# Replacements in a minibinder against phosphoribosylglycinamide formyltransferase

Target sequence: MPQPCHVVVLISGAGGNLQALLDSLDTTHPARIQAVISNRADAYGLQRAQAAGIATRVLAHTDFDGREAFDAALIEQIDAFTPDLVVLAGFMRILTPAFVRHYRGRLLNIHPSLLPRHKGLHTHQRALEAGDTEHGCSVHFVTEELDGGPLVVQAVIPVQVDETATDLAQRVHEQEHRIYPLAVRWFAEGRLRLTPQGVMLDGQPLPATGHLIRT

Starting binder, 94 residues: MLKEGDEVLFKVKVTFKDFIFYLAKIKNEDGEQYLLLWRRKKESKKEEVGRFPVDKFYNSLPKNEKLKKKGFTEKDILKLLDLLSDAILEEEYI

Computed backbone of the complex, before any changes:
Amino acid sequence: MPQPCHVVVLISGAGGNLQALLDSLDTTHPARIQAVISNRADAYGLQRAQAAGIATRVLAHTDFDGREAFDAALIEQIDAFTPDLVVLAGFMRILTPAFVRHYRGRLLNIHPSLLPRHKGLHTHQRALEAGDTEHGCSVHFVTEELDGGPLVVQAVIPVQVDETATDLAQRVHEQEHRIYPLAVRWFAEGRLRLTPQGVMLDGQPLPATGHLIRT
Amino acid sequence: MLKEGDEVLFKVKVTFKDFIFYLAKIKNEDGEQYLLLWRRKKESKKEEVGRFPVDKFYNSLPKNEKLKKKGFTEKDILKLLDLLSDAILEEEYI
Repeated sequence: MPQPCHVVVLISGAGGNLQALLDSLDTTHPARIQAVISNRADAYGLQRAQAAGIATRVLAHTDFDGREAFDAALIEQIDAFTPDLVVLAGFMRILTPAFVRHYRGRLLNIHPSLLPRHKGLHTHQRALEAGDTEHGCSVHFVTEELDGGPLVVQAVIPVQVDETATDLAQRVHEQEHRIYPLAVRWFAEGRLRLTPQGVMLDGQPLPATGHLIRT
Repeated sequence: MLKEGDEVLFKVKVTFKDFIFYLAKIKNEDGEQYLLLWRRKKESKKEEVGRFPVDKFYNSLPKNEKLKKKGFTEKDILKLLDLLSDAILEEEYI
């Protein structure tokens, strides 16, 4: 039997995306989550992992002098589980270039906007203030260059009339919970790869937007 | 609710199921930190949901009886928790 894809998930908070990943895994799934690591001891996502019987670790960034020391310790914690893939699921820390290089090609993130639009925080409110008619979320590989590395998949939704930022956030959360498990499955199946020519899915280059899913 | 001597560190709000939920992170006179959560439906008076030690908030909210008595299912409360967690993390980012 082929070896499963070993995954380590990094979180800071409630772990909604972590739960969606956990819900997608069955005994035939090509991925296995080996551990969930949080930089915050109070993250509810740790309870979700424990309920699923998955190892948890806490590495409090406040115990370290600077980002480089924290990231070096984080690498040691992650690599103890020998992952094939590292998944950022609401991990609210800026990662150092050394960390990103160490996991290049096997580090995924999800961002609650249609990248390259609305990098950074408060994306739902910023999309509304900009008058955007469409919004969504993006899964991408993390690289050294900047926020918003090569795109894998985006879910596109229409912005509704008079919708609040938190209403929009809920609808985006629903799409994140669909596309993040999809991207992880593609990677675990060996179908998704970061190459010098860009992101390849089943041996074919993806467009600059990644694969688009519209509801 | 707020007690004498409480210092408000930040406040956020989210809308969920026709309510506006307000959350304040506070520090009391002894330096202990809490999350105070209350809600309002449109122009109704505000109702306290709870005052939670920061290290207990995420584990306590899914079991909150005031929300359950108002018809919030556990799934509803977990969605609310996701929204509140995002807002808190954005205030504490860095």

The site on the target, phosphoribosylglycinamide formyltransferase, includes loop residues A14, R40, M92, L121 and H122, and helical residues Y44, R48, T166, Q170 and H173. All structures and binding outcomes here are computational predictions, not measurements.

## Design 1: F16Y and L89F

Q: What do F16Y and L89F do to the starting binder?

A: They are predicted to weaken binding. In the binder's first strand, Y16 meets target Q170 as F16 does. In its third helix, F89 keeps target M92 but trades S12 and R40 for L121, suggesting that a ring fits differently from leucine. Binder T15 and S85 also lose hydrogen bonds. The starting binder remains the current lead.

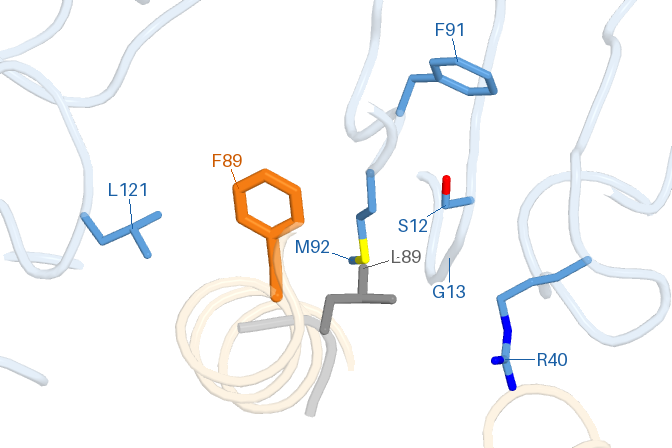
L89F, with the old side chain gray, the new one orange, and target residues including S12, R40, M92 and L121 blue. Here and below, any dashes link polar atoms that lie close in one sampled model; the text follows the consensus of the predictions, so the two can differ.

## Design 2: L89R and I94Y

Q: How do L89R and I94Y fare?

A: They are predicted to diminish binding greatly. R89 retains only target M92, perhaps because its positive charge sits poorly near target R40. At the binder's tip, Y94 gains packing against target I94 and L121, but elsewhere binder T15 loses hydrogen bonds.

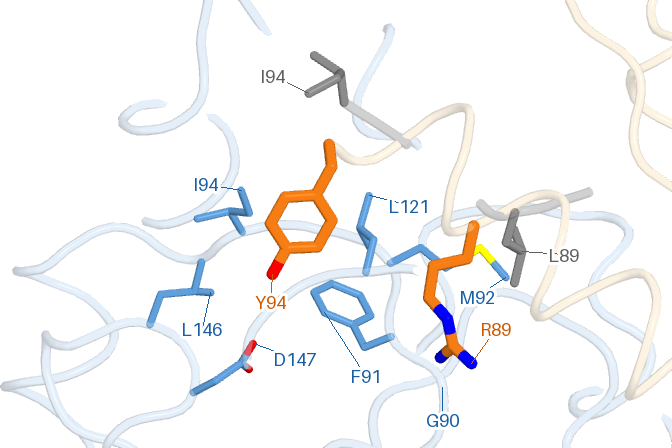
L89R and I94Y beside target M92, I94 and L121.

## Design 3: Y58M and L81M

Q: What follows from Y58M and L81M?

A: Binding is predicted to strengthen, and this becomes the current lead. Both positions keep touching target Y44. M58, in the first helix, exchanges target D42 for G13 and A43, while M81, in the third, adds target A14. Flexible, nonpolar methionines may settle well around the target's ring, though neither replacement is tested alone.

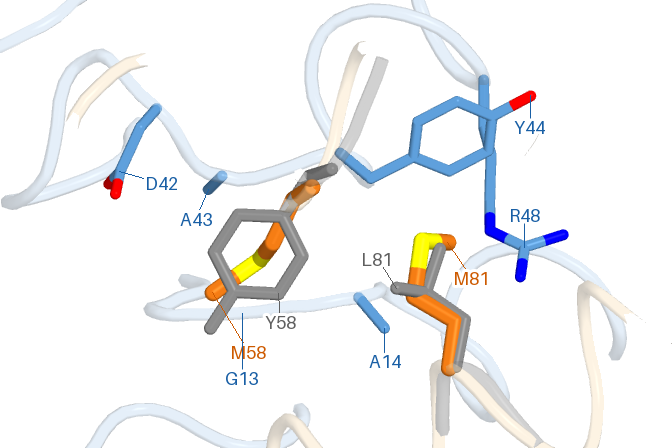
Y58M and L81M with target G13, A14, D42, A43 and Y44.

## Design 4: W38R and E90Q

Q: What is the effect of W38R and E90Q?

A: They are predicted to boost binding, and both join the methionines in the current lead. Position 38, in the third strand, has no lasting target contact before or after. Uncharged Q90 keeps the hydrogen bond to the backbone of target H122, but loses another to that residue and its packing on target L121. The contacts do not explain the gain.

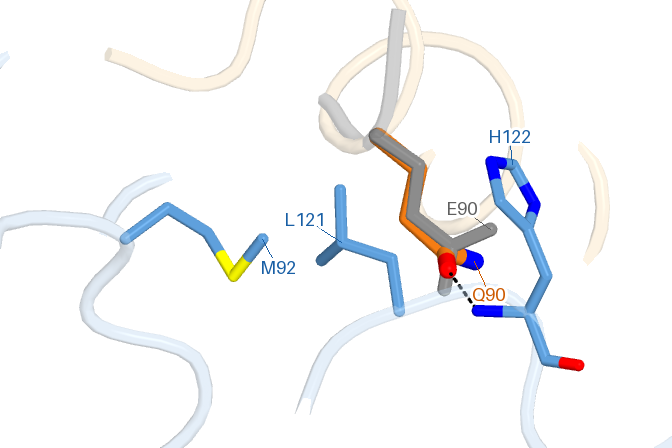
E90Q near target M92, L121 and H122.

## Design 5: M58I and L83V

Q: How do M58I and L83V compare with the current lead?

A: They are predicted to be strongly deleterious. In the current lead, M58 rests on target Y44, and L83 on target Q170 and H173. Beta-branched residues may suit these binder helices poorly, but the modelled complex is too uncertain to reveal the new contacts.

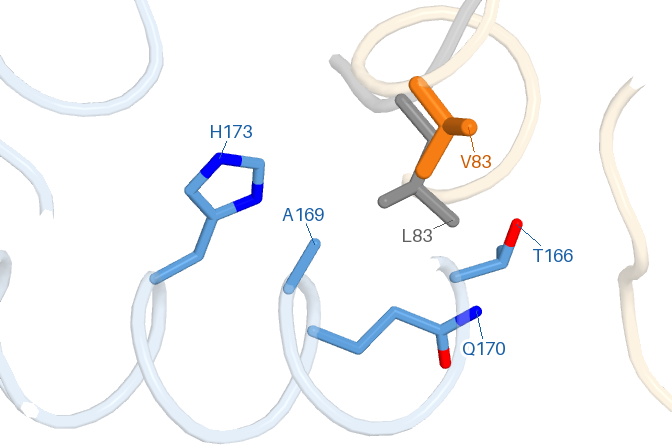
L83V with target Q170 and H173.

## Design 6: L78I and Y93E

Q: What happens with L78I and Y93E?

A: The pair is predicted to weaken binding. I78 only grazes target Y44, which leucine packs against. In the binder's terminal loop, E93 gains a hydrogen bond to target N39 and a salt bridge to target R40, but gives up tyrosine's contacts with target I94 and L121. The polar gains seem not to repay the lost packing.

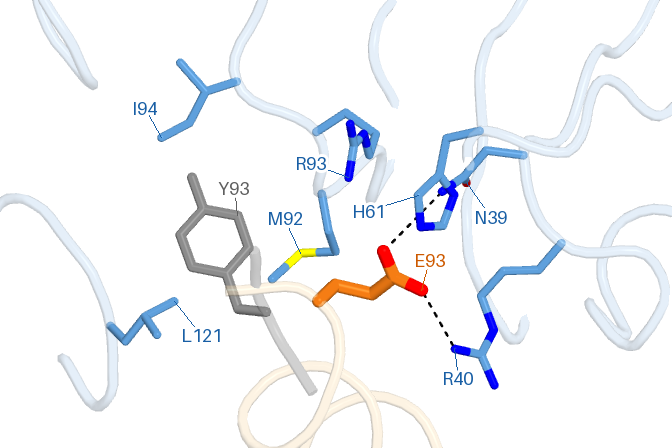
Y93E among target N39, R40, M92, I94 and L121.

## Design 7: L83F and Q90D

Q: What comes of L83F and Q90D?

A: Binding is predicted to weaken sharply. The larger F83 reaches target T166 and A169, possibly crowding the binder's first strand, where V14 and T15 lose contacts with target T166. Meanwhile, the shorter D90 lacks the hydrogen bond to the backbone of target H122. Either replacement could be responsible.

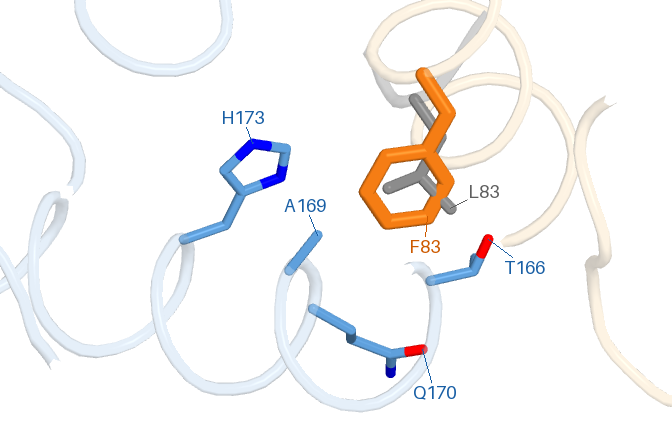
L83F beside target T166, A169, Q170 and H173.

## Design 8: M58H and N59W

Q: How does the binder respond to M58H and N59W?

A: These first-helix replacements are predicted to diminish binding greatly. H58 adds a hydrogen bond to the backbone of target D42, and W59 leans on target Q47, which asparagine only brushes. However, binder V14, T15 and P62 lose contacts, so the new rings may shift how the binder sits.

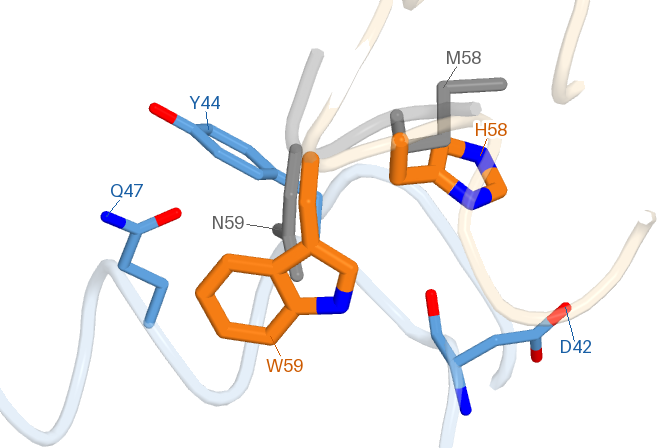
M58H and N59W with target D42, Y44 and Q47.

## Design 9: L35Y and P62A

Q: What do L35Y and P62A do?

A: They are predicted to be about neutral, and neither is kept. Neither side chain at position 35, in the third strand, consistently reaches the target. In the first helix, A62 contacts target Y44 as proline does, suggesting that a methyl group suffices.

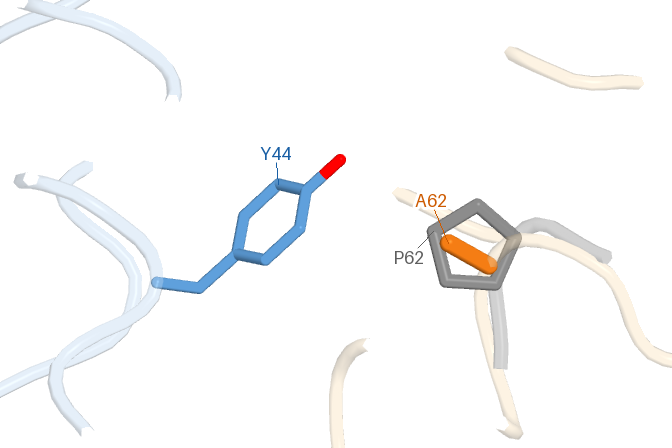
P62A beside target Y44.

## Design 10: A24S and P62A

Q: What if A24S accompanies P62A?

A: Predicted binding hardly changes, and the current lead stands. Position 24, in the second strand, stays out of steady contact with the target. A62 preserves packing on target Y44, although binder L78 loses its own.

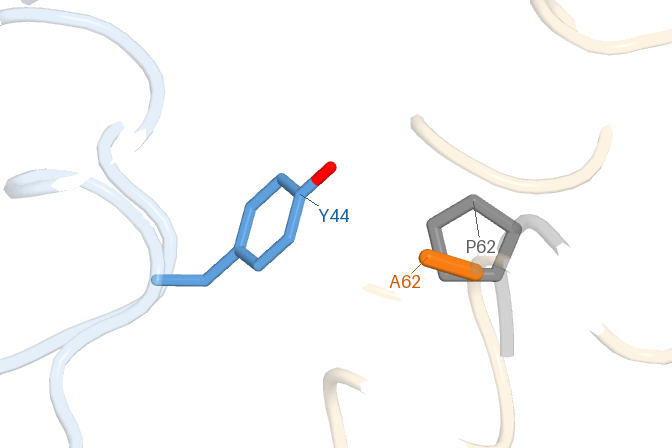
P62A and the ring of target Y44.

## Design 11: T15S and L89F

Q: How do T15S and L89F perform together?

A: They are predicted to be deleterious. S15 keeps the backbone hydrogen bond to target T166 but drops threonine's other bonds to target T164 and T166. F89 again loses target S12 and R40, and binder E92 loses its salt bridge to that arginine. This fits a preference for leucine at 89 without isolating it.

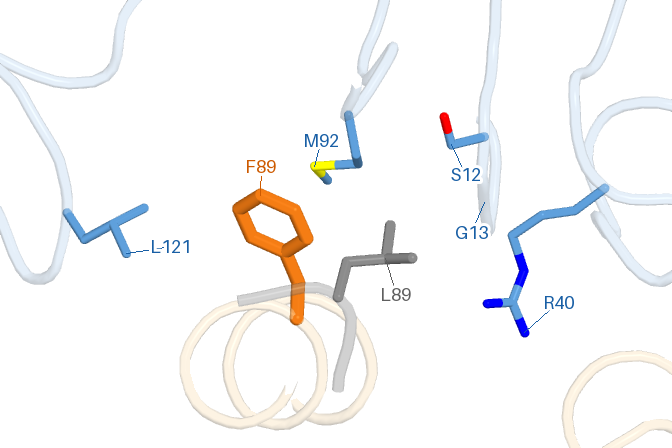
L89F near target S12, R40 and M92.

## Design 12: T15S and Q90L

Q: What results from T15S and Q90L?

A: They are predicted to diminish binding. S15 touches target T166 without threonine's hydrogen bonds. L90 lies against target L121 and H122, but its hydrocarbon side chain cannot reproduce glutamine's bond to the target backbone.

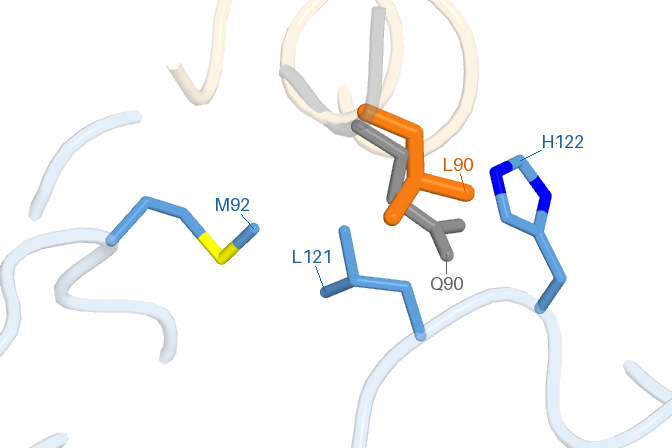
Q90L with target L121 and H122.

## Design 13: T15S and D86L

Q: What about T15S with D86L?

A: This combination is predicted to weaken binding. S15 now hydrogen-bonds to target T166 and D167, but lacks the backbone bond and the link to target T164. In the third helix, L86 substitutes simple packing for aspartate's hydrogen bond to target H173, which may prefer a polar partner here.

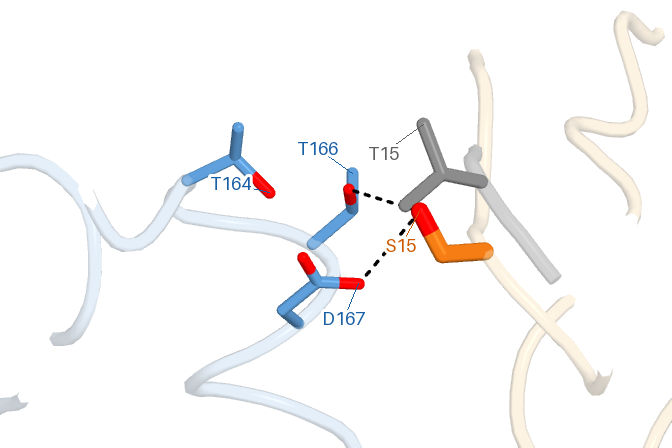
T15S beside target T164, T166 and D167.

## Design 14: F16L and P62A

Q: How do F16L and P62A affect the design?

A: They are predicted to be roughly neutral and are not carried forward. L16 scarcely reaches target Q170, where phenylalanine packs, while A62 still meets target Y44. Binder T15 loses its hydrogen bonds, so the contacts leave the outcome unexplained and caution against treating those bonds as essential.

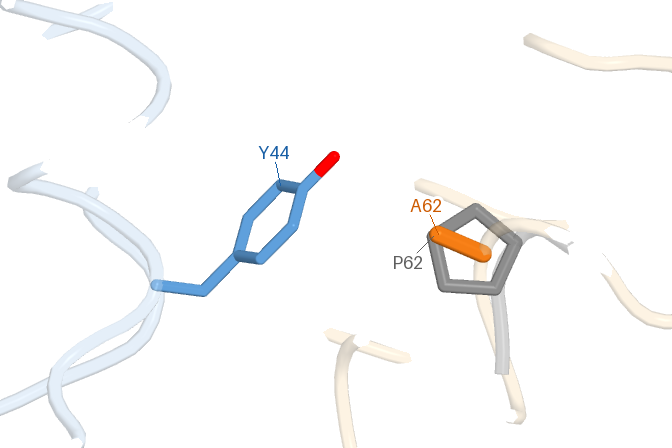
P62A next to target Y44.

## Design 15: K13R and T15W

Q: What do K13R and T15W bring to the first strand?

A: They are predicted to be deleterious. Lysine and arginine at 13 both merely skim target T166. W15 retains the backbone hydrogen bond but replaces the other bonds to target T164 and T166 with packing. A bulky ring may be a poorer match for these small polar residues.

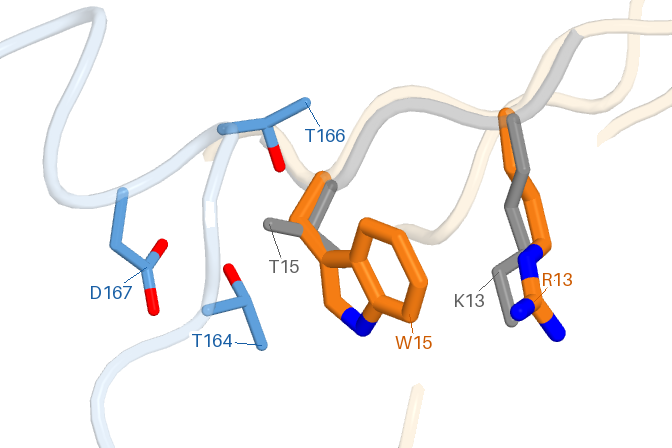
T15W and K13R with target T164, T166 and D167.

## Design 16: M58F and Q90E

Q: Where do M58F and Q90E leave the binder?

A: Binding is predicted to stay about the same, so the current lead remains. F58 covers target Y44 as methionine does. E90 keeps the bond to the backbone of target H122, regaining its other bond to that residue and its contact with target L121. Both appear tolerated, although opposing effects could cancel.

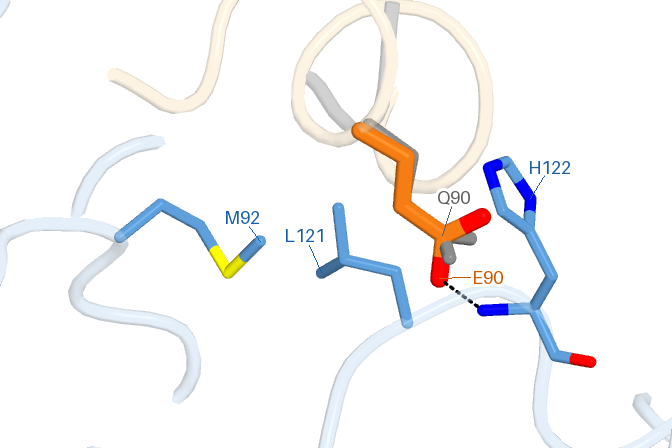
Q90E near target L121 and H122.

## Design 17: M58Y and Q90K

Q: What is the outcome of M58Y and Q90K?

A: They are predicted to weaken binding greatly. Y58 keeps target Y44 and regains D42. K90 touches target H122 without the bond to its backbone, and binder T15 loses hydrogen bonds too. Lysine, like aspartate and leucine, may be unable to stand in for glutamine, but the return to tyrosine could also contribute.

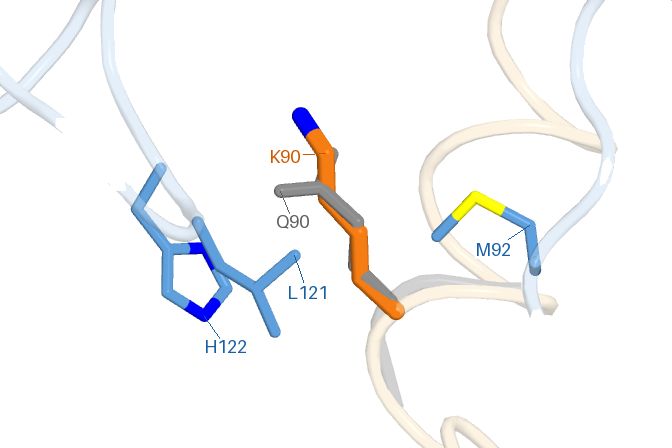
Q90K beside target M92, L121 and H122.

## The resulting binder

Design 4 is the best overall. Carrying W38R, Y58M, L81M and E90Q, it has a confidently modelled interface and is predicted to bind far better than the starting binder.

Final sequence: MLKEGDEVLFKVKVTFKDFIFYLAKIKNEDGEQYLLLRRRKKESKKEEVGRFPVDKFMNSLPKNEKLKKKGFTEKDILKLMDLLSDAILQEEYI

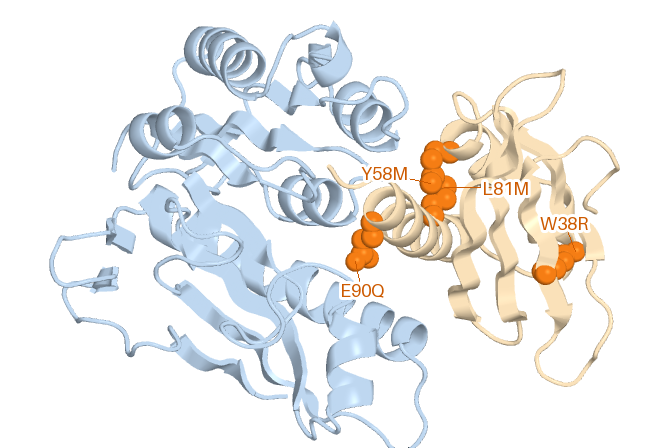
The whole final complex, with the target pale blue, the binder pale orange and side chains that differ from the start as orange spheres.

## What this target wants from a binder

The predictions favor nonpolar packing around target Y44, supplied by binder M58, P62, L78 and M81. Phenylalanine at 58 and alanine at 62 appear acceptable.

Along the third helix, they favor leucine at 83 and 89, aspartate at 86 facing target H173, and glutamine or glutamate at 90 bonding to the backbone of target H122. Binder D82 and E92 form salt bridges with target R48 and R40, and binder S85 bonds to the backbone of target A14, though these positions are never varied. Binder Y93 provides an aromatic cover for target M92, I94 and L121. In the first strand, threonine is favored at 15, facing target T164 and T166.

Since replacements come in pairs, individual preferences remain inferences. With that caution, the predictions argue against serine or tryptophan at 15, histidine at 58 with tryptophan at 59, beta-branching at 58 and 83 together, larger side chains at 83 or 89, leucine at 86, glutamate at 93, and residues at 90 that give up the bond to the target backbone.